Client: The target is Thiamine-binding protein domain-containing protein: MANALVSIQILPRTPEGESVIPYVDRAIDIIKASGVPYRVAPLETTMEGELGALLAVVQQMNEAMTELGCPSVISQIKIYYNPGEGASMDRLLEKYPDGR

The starting nanobody, numbered sequentially along the chain, is: EVQLVESGGGLVQPGGSLTLSCAASGFTISGRIMAWYRQAPGKKRELVAGIYGKYIIQYMDSVKGRFTISRDNAKNSVYLQMNSLRAEDTAVYYCATERDPSYGKGGFDNLDLWGQGTLVTVSS

Computed backbone of the complex, before any changes:
Amino acid sequence: MANALVSIQILPRTPEGESVIPYVDRAIDIIKASGVPYRVAPLETTMEGELGALLAVVQQMNEAMTELGCPSVISQIKIYYNPGEGASMDRLLEKYPDGR
Amino acid sequence: EVQLVESGGGLVQPGGSLTLSCAASGFTISGRIMAWYRQAPGKKRELVAGIYGKYIIQYMDSVKGRFTISRDNAKNSVYLQMNSLRAEDTAVYYCATERDPSYGKGGFDNLDLWGQGTLVTVSS
């Protein structure tokens, strides 16, 4: 049962100053490979699940940037943690069924 | 020359175990999505298990708890430990990866480098 939402904006330093977009695309592929529910937005991607599992995905995303040759990466992360009531993107967005 | 070579298939009784190995040559498996697929006669190829790095591991529902995927970067190899085998696990098992890890938008769905396969037969 999900007890957390974790959002991440991954900001890699590219090895030759090129576009971050291919690196961000790889990071999103890692989220997809993890199987956790997620929602891509213009500035960040939000994941839903068990907090420890979500943080492991975050760790893998950062490690992937260095594997691609990025010398460093900044990740901006927000965590909503509610072990009592749980966490659900759908519940938080139910008043906005089209995301509006 | 890049290639993946599977080994370890064979004939086994229901309830038995096998370990499949996938050796990569011509490239390193580090930083790549690695997966085992299988294809039974007359059926579509299906993802059995996938692994990326230390923390990203997926299994199809019917093999969860019975199969374990692992990787050994030093040996440049991926393994599939198959326990409690059933007749429905009979298939050719393929190891697969991505040729270019910097390209992709499908996780396990767009793997384009495949081995020849190794046959697993589970029969009483």
């Amino acid at each position: 049962m999900a007890n957390a939402l974790v959002s991440i904006q991954i900001l890699p330093r590219t090895p030759e100053g090129e576009s971050v977009i291919p690196y961000v695309d790889r990071a999103i592929d890692i989220i997809k490979a993890s199987g956790v529910p997620y929602r891509v937005a213009p500035l960040e991607t939000t994941m839903e699940g068990e907090l420890g599992a979500l943080l492991a995905v975050v760790q893998q995303m950062n490690e992937a940037m260095t594997e691609l040759g990025c010398p460093s990466v900044i990740s901006q992360i927000k965590i909503y943690y509610n072990p009592g009531e749980g966490a659900s993107m759908d519940r938080l967005l139910e008043k906005y069924p089209d995301g509006r | 020359e890049v290639q993946l070579v599977e080994s370890g298939g064979g004939l086994v009784q229901p309830g038995g175990s096998l370990t499949l190995s996938c050796a990569a040559s011509g490239f390193t498996i580090s930083g790549r999505i690695m997966a085992w697929y299988r294809q039974a006669p007359g059926k579509k190829r299906e993802l059995v298990a996938g692994i990326y790095g230390k923390y990203i591991i997926q299994y199809m529902d019917s093999v969860k708890g019975r199969f374990t995927i692992s990787r050994d970067n030093a040996k440049n190899s991926v393994y599939l430990q198959m326990n409690s085998l059933r007749a429905e696990d009979t298939a050719v098992y393929y190891c697969a990866t991505e040729r270019d890890p910097s390209y992709g938008k499908g996780g396990f769905d767009n793997l384009d480098l495949w081995g020849q396969g190794t046959l697993v037969t589970v029969s009483s």

Consultant: Every structure and effect discussed here is computed rather than measured.

Client: The backbone of binder Gly31, in CDR1, hydrogen-bonds to target Arg26. Does G31K weaken or strengthen the grip?

Consultant: Neither; the predicted grip is essentially unchanged. The mutant's pose is uncertain, so lysine's contacts are unknown. The starting design remains the reference.

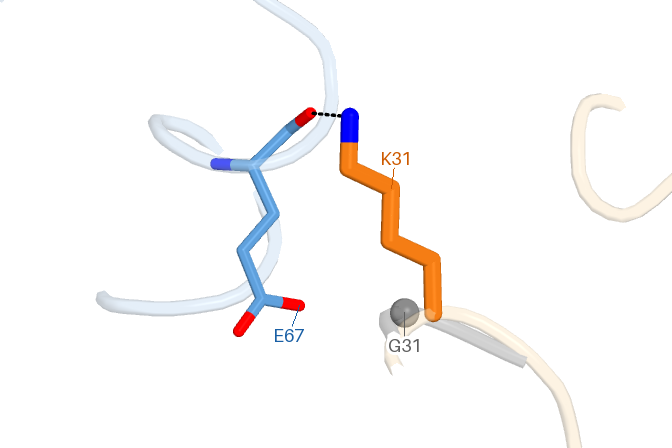
G31K near target Glu67, with the old side chain gray, the new one orange and target residues blue. Throughout, dashed lines are the polar contacts of just the one model drawn; the discussion ignores those that don't recur across predictions.

Client: Binder Gly53, in CDR2, grazes target Gln60. Is the binder improved by G53A?

Consultant: It appears not; predicted binding worsens. No reliable pose emerges, but this turn may need glycine's small size or backbone freedom.

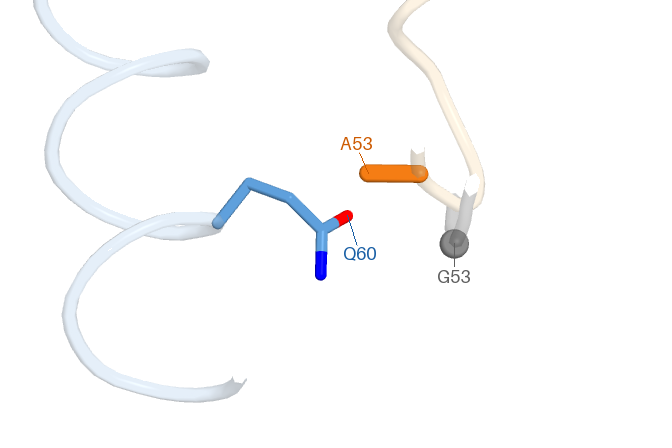
G53A laid onto the reference pose, beside target Gln60.

Client: Binder Phe108, in CDR3, rests against target Ala33. Would F108L strengthen the grip?

Consultant: No, it weakens the modelled grip. The mutant cannot be placed with confidence, though leucine may cover this small hydrophobic spot less well than a flat ring.

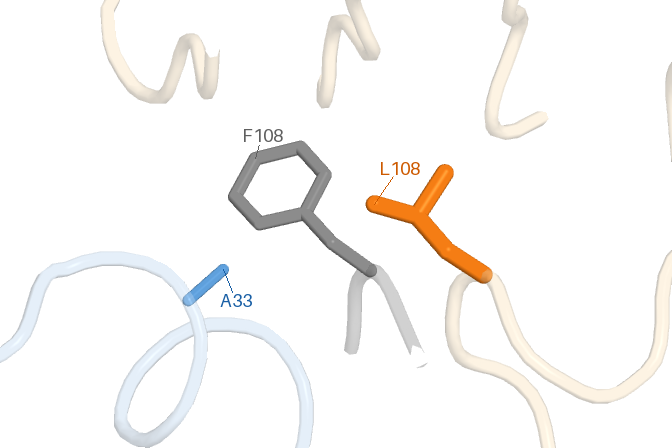
F108L beside target Ala33.

Client: Binder Tyr52, in CDR2, lies against target Ile30, Gln60 and Ala64. What is the expected effect of Y52R?

Consultant: It is expected to diminish binding. The pose is unresolved, but a charge probably suits this largely nonpolar patch between helices poorly.

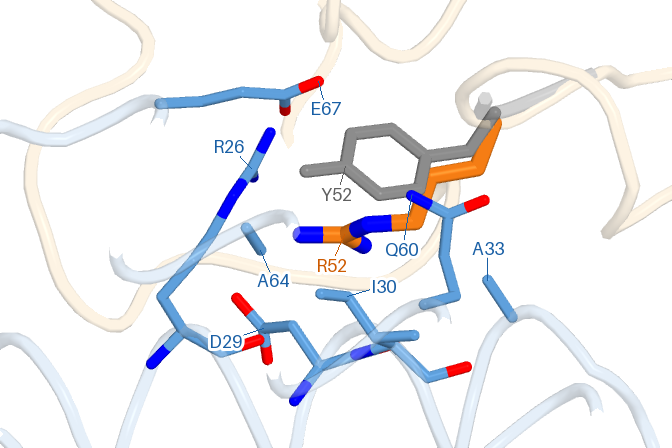
Y52R laid onto the reference pose, near target Ile30, Gln60 and Ala64.

Client: Binder Ile33, in CDR1, only brushes target Arg26. Is binding diminished in the I33F mutant?

Consultant: No; it is predicted to be greatly enhanced. The ring meets target Arg26, Asp29, Ile30 and Ala33, apparently filling space along the helix that isoleucine leaves empty. This mutant becomes the reference.

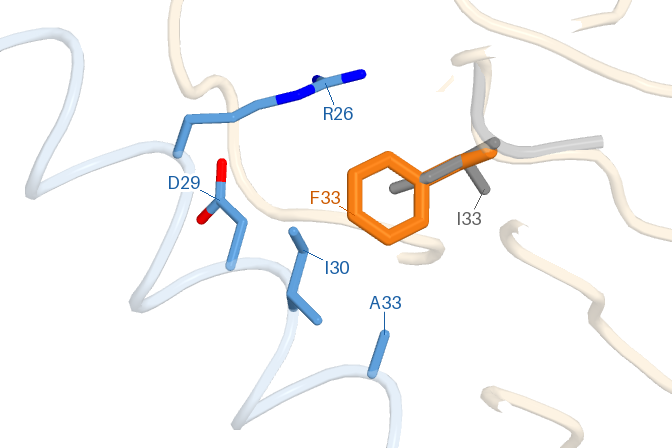
I33F with target Arg26, Asp29, Ile30 and Ala33.

Client: Binder Gln58, in CDR2, touches target Ser34 and hydrogen-bonds to its backbone. Does Q58R weaken or strengthen the grip?

Consultant: It strengthens the predicted grip, and Q58R joins I33F in the reference. Arginine only skims target Lys32, Ala33 and Gly35 here, which does not explain the gain. Its charge may suit the exposed carbonyls at the helix end.

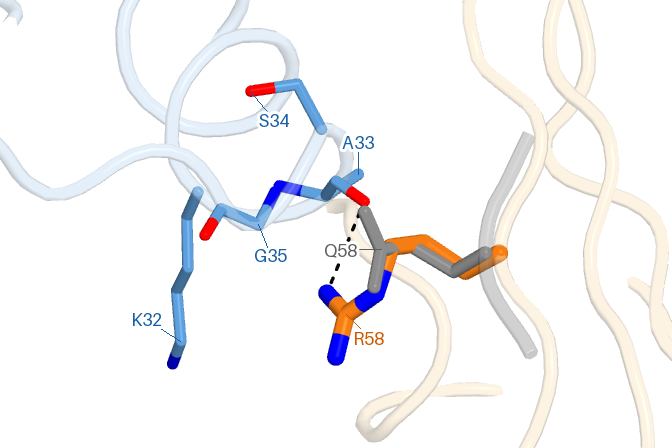
Q58R with target Lys32, Ala33, Ser34 and Gly35.

Client: Binder Phe33 now covers target Arg26, Asp29, Ile30 and Ala33. Is the binder improved by F33Q?

Consultant: It appears not; computed binding worsens sharply. Glutamine finds no lasting contact, and the hydrogen bonds from binder Ser30 and Gly31 to target Glu67, and from Gly31 to target Arg26, disappear. Binder Tyr55 gains packing and a hydrogen bond with target Glu63, without compensating. The ring probably steadies CDR1 as well as covering the helix.

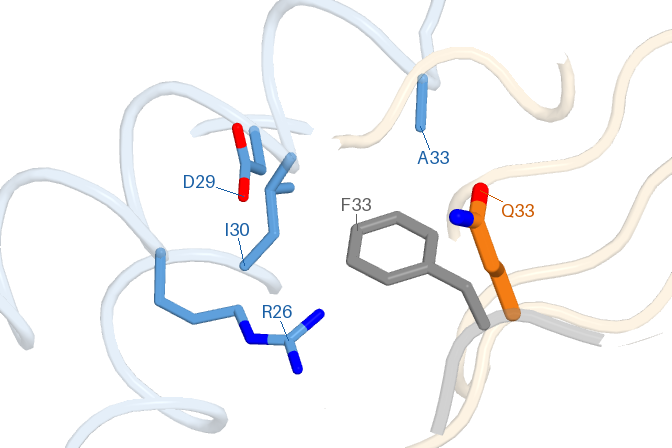
F33Q with target Arg26, Asp29, Ile30 and Ala33.

Client: In the reference, binder Pro101 in CDR3 scarcely reaches target Arg26 and Leu68. Would P101I strengthen the grip?

Consultant: Yes, it greatly strengthens predicted binding, and the reference takes it on. Isoleucine touches the same pair just as lightly, but its neighbors engage. The backbones of binder Ser102 and Gly104 hydrogen-bond to target Arg26 and Asp29 respectively, and binder Tyr103 settles against Arg26. Removing proline's rigid ring likely lets the loop fit the helix.

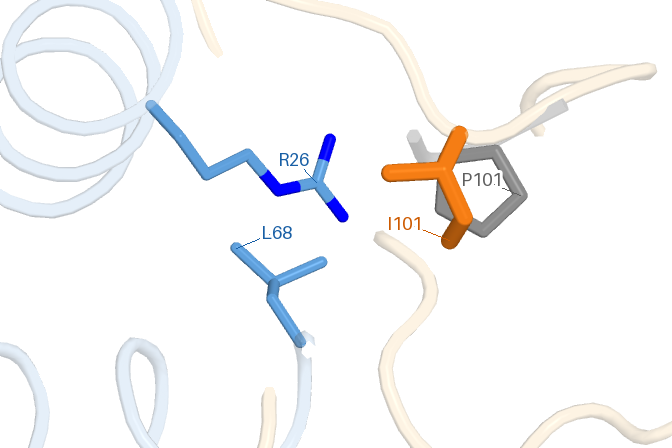
P101I with target Arg26 and Leu68.

Client: The backbone of binder Gly106, in CDR3, hydrogen-bonds to target Asp29. What is the expected effect of G106H?

Consultant: It is expected to diminish binding severely. Histidine keeps that bond and adds contact with target Lys32, so the contacts do not explain the loss. The loop may need a backbone shape that glycine adopts most easily.

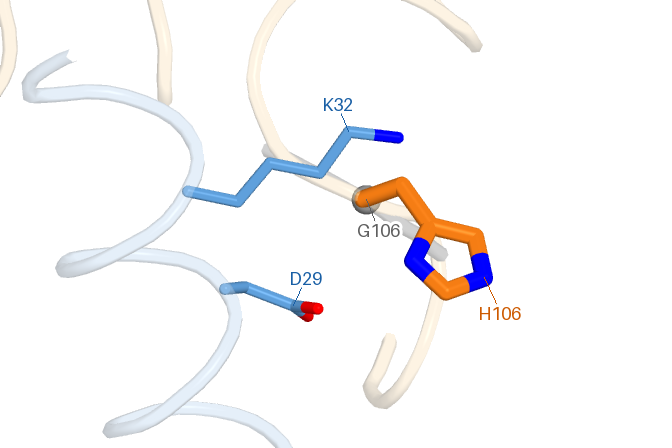
G106H with target Asp29 and Lys32.

Client: Binder Tyr103, in CDR3, leans on target Pro22 and Arg26. Is binding diminished in the Y103D mutant?

Consultant: Yes, predicted binding is diminished. Aspartate holds no steady contact, binder Ser102 and Gly104 lose their backbone bonds to the target, and binder Asp109 loses its salt bridge to target Lys32. Tyrosine's broad ring may help hold the loop in place.

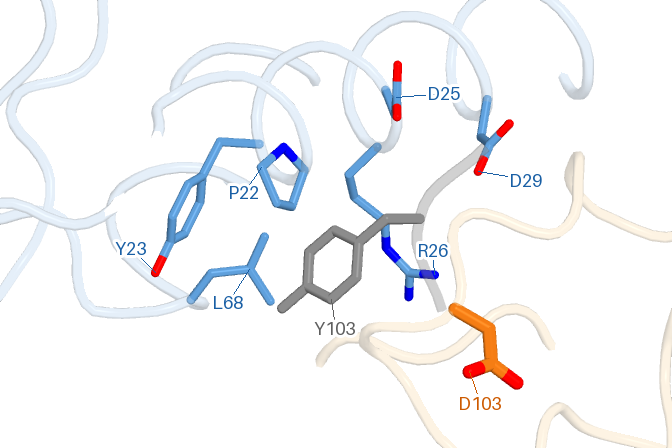
Y103D near target Pro22, Asp25, Arg26 and Asp29.

Client: Binder Phe33 spans target Arg26, Asp29, Ile30 and Ala33. Does the reversion F33I weaken or strengthen the grip?

Consultant: It greatly weakens the modelled grip. Isoleucine again merely grazes Arg26, suggesting that Q58R and P101I cannot stand in for the ring's packing.

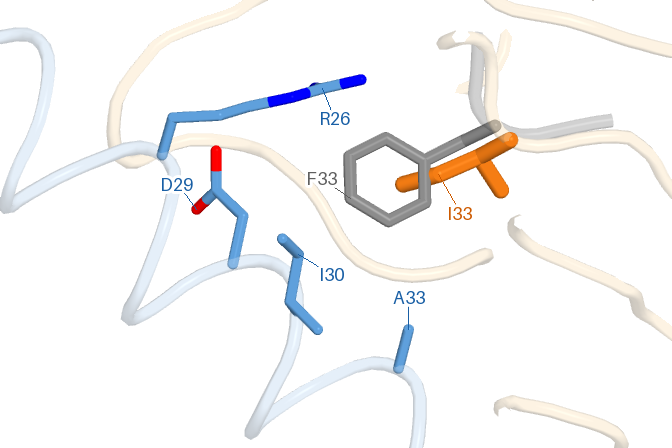
F33I with target Arg26, Asp29, Ile30 and Ala33.

Client: Returning to binder Tyr103, against target Pro22 and Arg26, is the binder improved by Y103V?

Consultant: It appears not; predicted binding worsens. Valine touches both residues and target Asp25, but binder Lys105 loses its backbone bond to target Asp29. As with aspartate, a smaller side chain seems to support the loop less well.

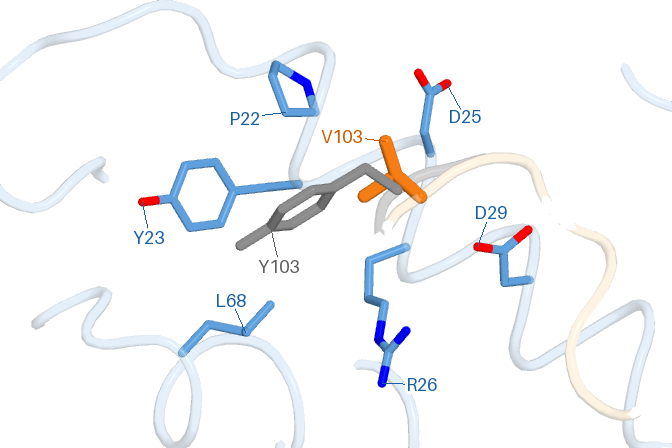
Y103V near target Pro22, Asp25, Arg26 and Asp29.

Client: The backbone of binder Gly31 now bonds to target Arg26 and Glu67. Would G31R strengthen the grip?

Consultant: No, computed binding stays roughly where it was, and the reference is unchanged. The Arg26 bond survives, while binder positions 30 and 31 both lose their bonds to Glu67, which suggests those contribute little.

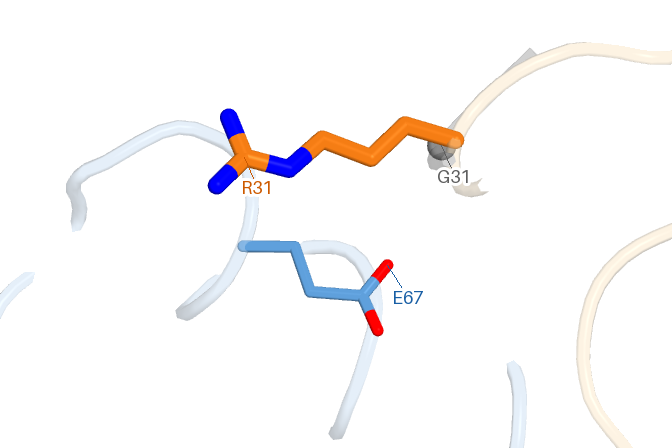
G31R near target Glu67.

Client: Binder Gly53 makes only glancing contact with target Gln60. What is the expected effect of G53Y?

Consultant: It is expected to diminish binding. Tyrosine contacts target Gln60 and Glu67 and hydrogen-bonds to the latter, while binder Gly31 loses its own bond there. Since alanine also fares worse, the turn probably prefers having no side chain.

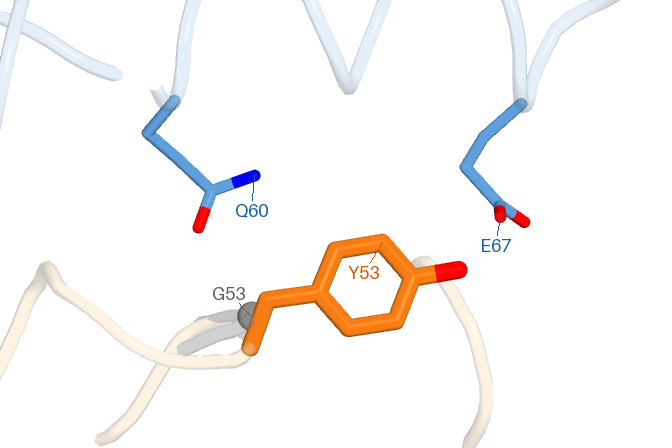
G53Y with target Gln60 and Glu67.

Client: Binder Gly106 holds target Asp29 through its backbone. Is binding diminished in the G106Y mutant?

Consultant: Yes, diminished in the prediction. Like histidine, tyrosine keeps the bond and lies against target Lys32, again hinting at a cost in loop shape that the contacts do not show.

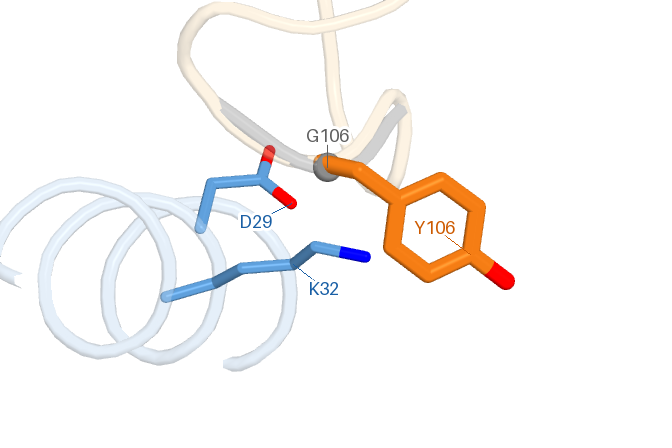
G106Y with target Asp29 and Lys32.

Client: Binder Tyr52 sits on target Ile30, Gln60 and Ala64. Does Y52K weaken or strengthen the grip?

Consultant: It weakens the predicted grip drastically. There is no dependable pose to inspect, but as with arginine, a flexible charged chain seems a poor substitute for the aromatic ring.

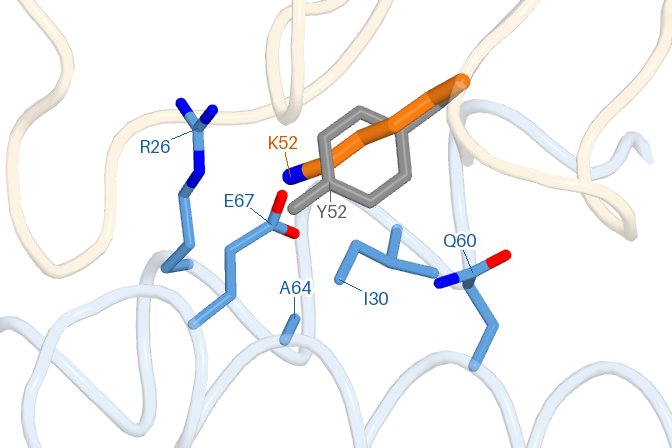
Y52K laid onto the reference pose, near target Ile30, Gln60 and Ala64.

Client: At binder Gly106, with its backbone bond to target Asp29, is G106D an improvement?

Consultant: It appears not; modelled binding worsens. Aspartate trades that bond for a salt bridge with target Lys32, while binder Asp109 loses its bridge to the same lysine. The two acids may compete, on top of the apparent cost of replacing glycine.

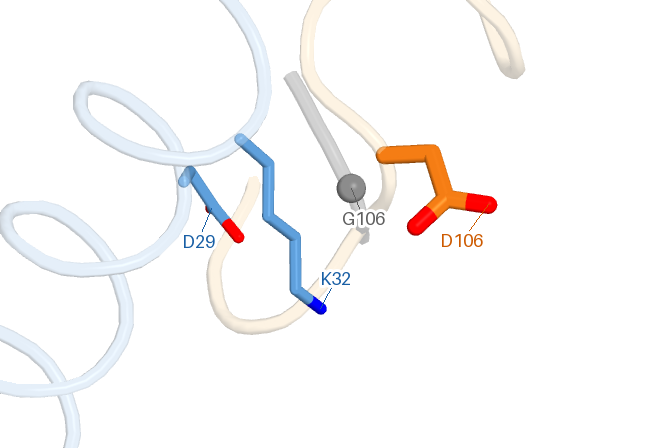
G106D with target Asp29 and Lys32.

Client: Binder Arg32, in CDR1, hardly touches target Arg26. Would R32K strengthen the grip?

Consultant: No, predicted binding stays about level, so the reference stands. Lysine makes the same faint contact, as might be expected of a conservative swap. Binder Asp109 loses its bridge to target Lys32, suggesting that this bridge is dispensable.

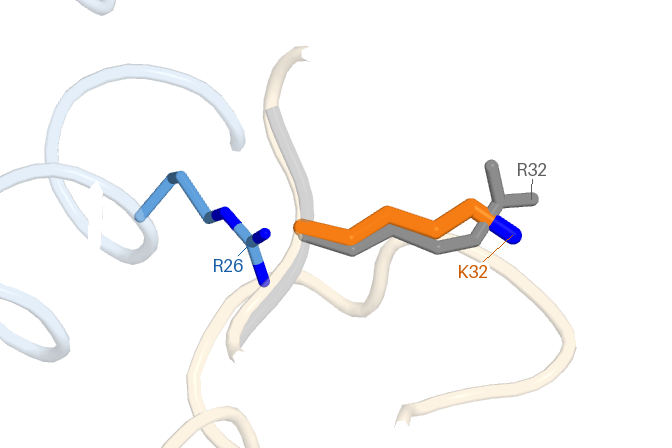
R32K beside target Arg26.

Client: Which design is best overall?

Consultant: The I33F/Q58R/P101I mutant has a confidently modelled interface and is predicted to bind far better than the start. Its sequence is: EVQLVESGGGLVQPGGSLTLSCAASGFTISGRFMAWYRQAPGKKRELVAGIYGKYIIRYMDSVKGRFTISRDNAKNSVYLQMNSLRAEDTAVYYCATERDISYGKGGFDNLDLWGQGTLVTVSS

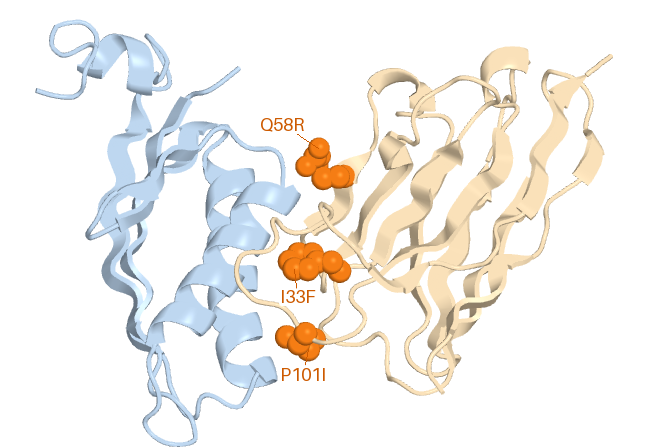
The final complex, with the target pale blue, the binder pale orange and the I33F/Q58R/P101I side chains as orange spheres.

Client: What does this target want from a binder?

Consultant: The predictions favor aromatic rings against its helices: binder Phe33 along target Arg26 to Ala33, Tyr52 on target Ile30, Gln60 and Ala64, Tyr103 on target Pro22 and Arg26, and Phe108 on target Ala33.

They also favor a CDR3 whose backbone can bond to target Arg26 and Asp29, with isoleucine rather than proline at 101. Arginine is preferred to glutamine at binder position 58, and in the final model it hydrogen-bonds to the backbone of target Lys32 and Ala33. Binder Lys54, Tyr55 and Ile56 gather around target Gln60, and binder Glu98 forms a salt bridge with target Arg26, though no mutant tests them.

On the binder, the predictions argue against positive charge at 52, smaller nonaromatic residues at 33, 103 and 108, and replacing Gly53 or Gly106, even when a new side chain adds contacts. The basic substitutions at 31 and 32 are tolerated but bring no predicted gain.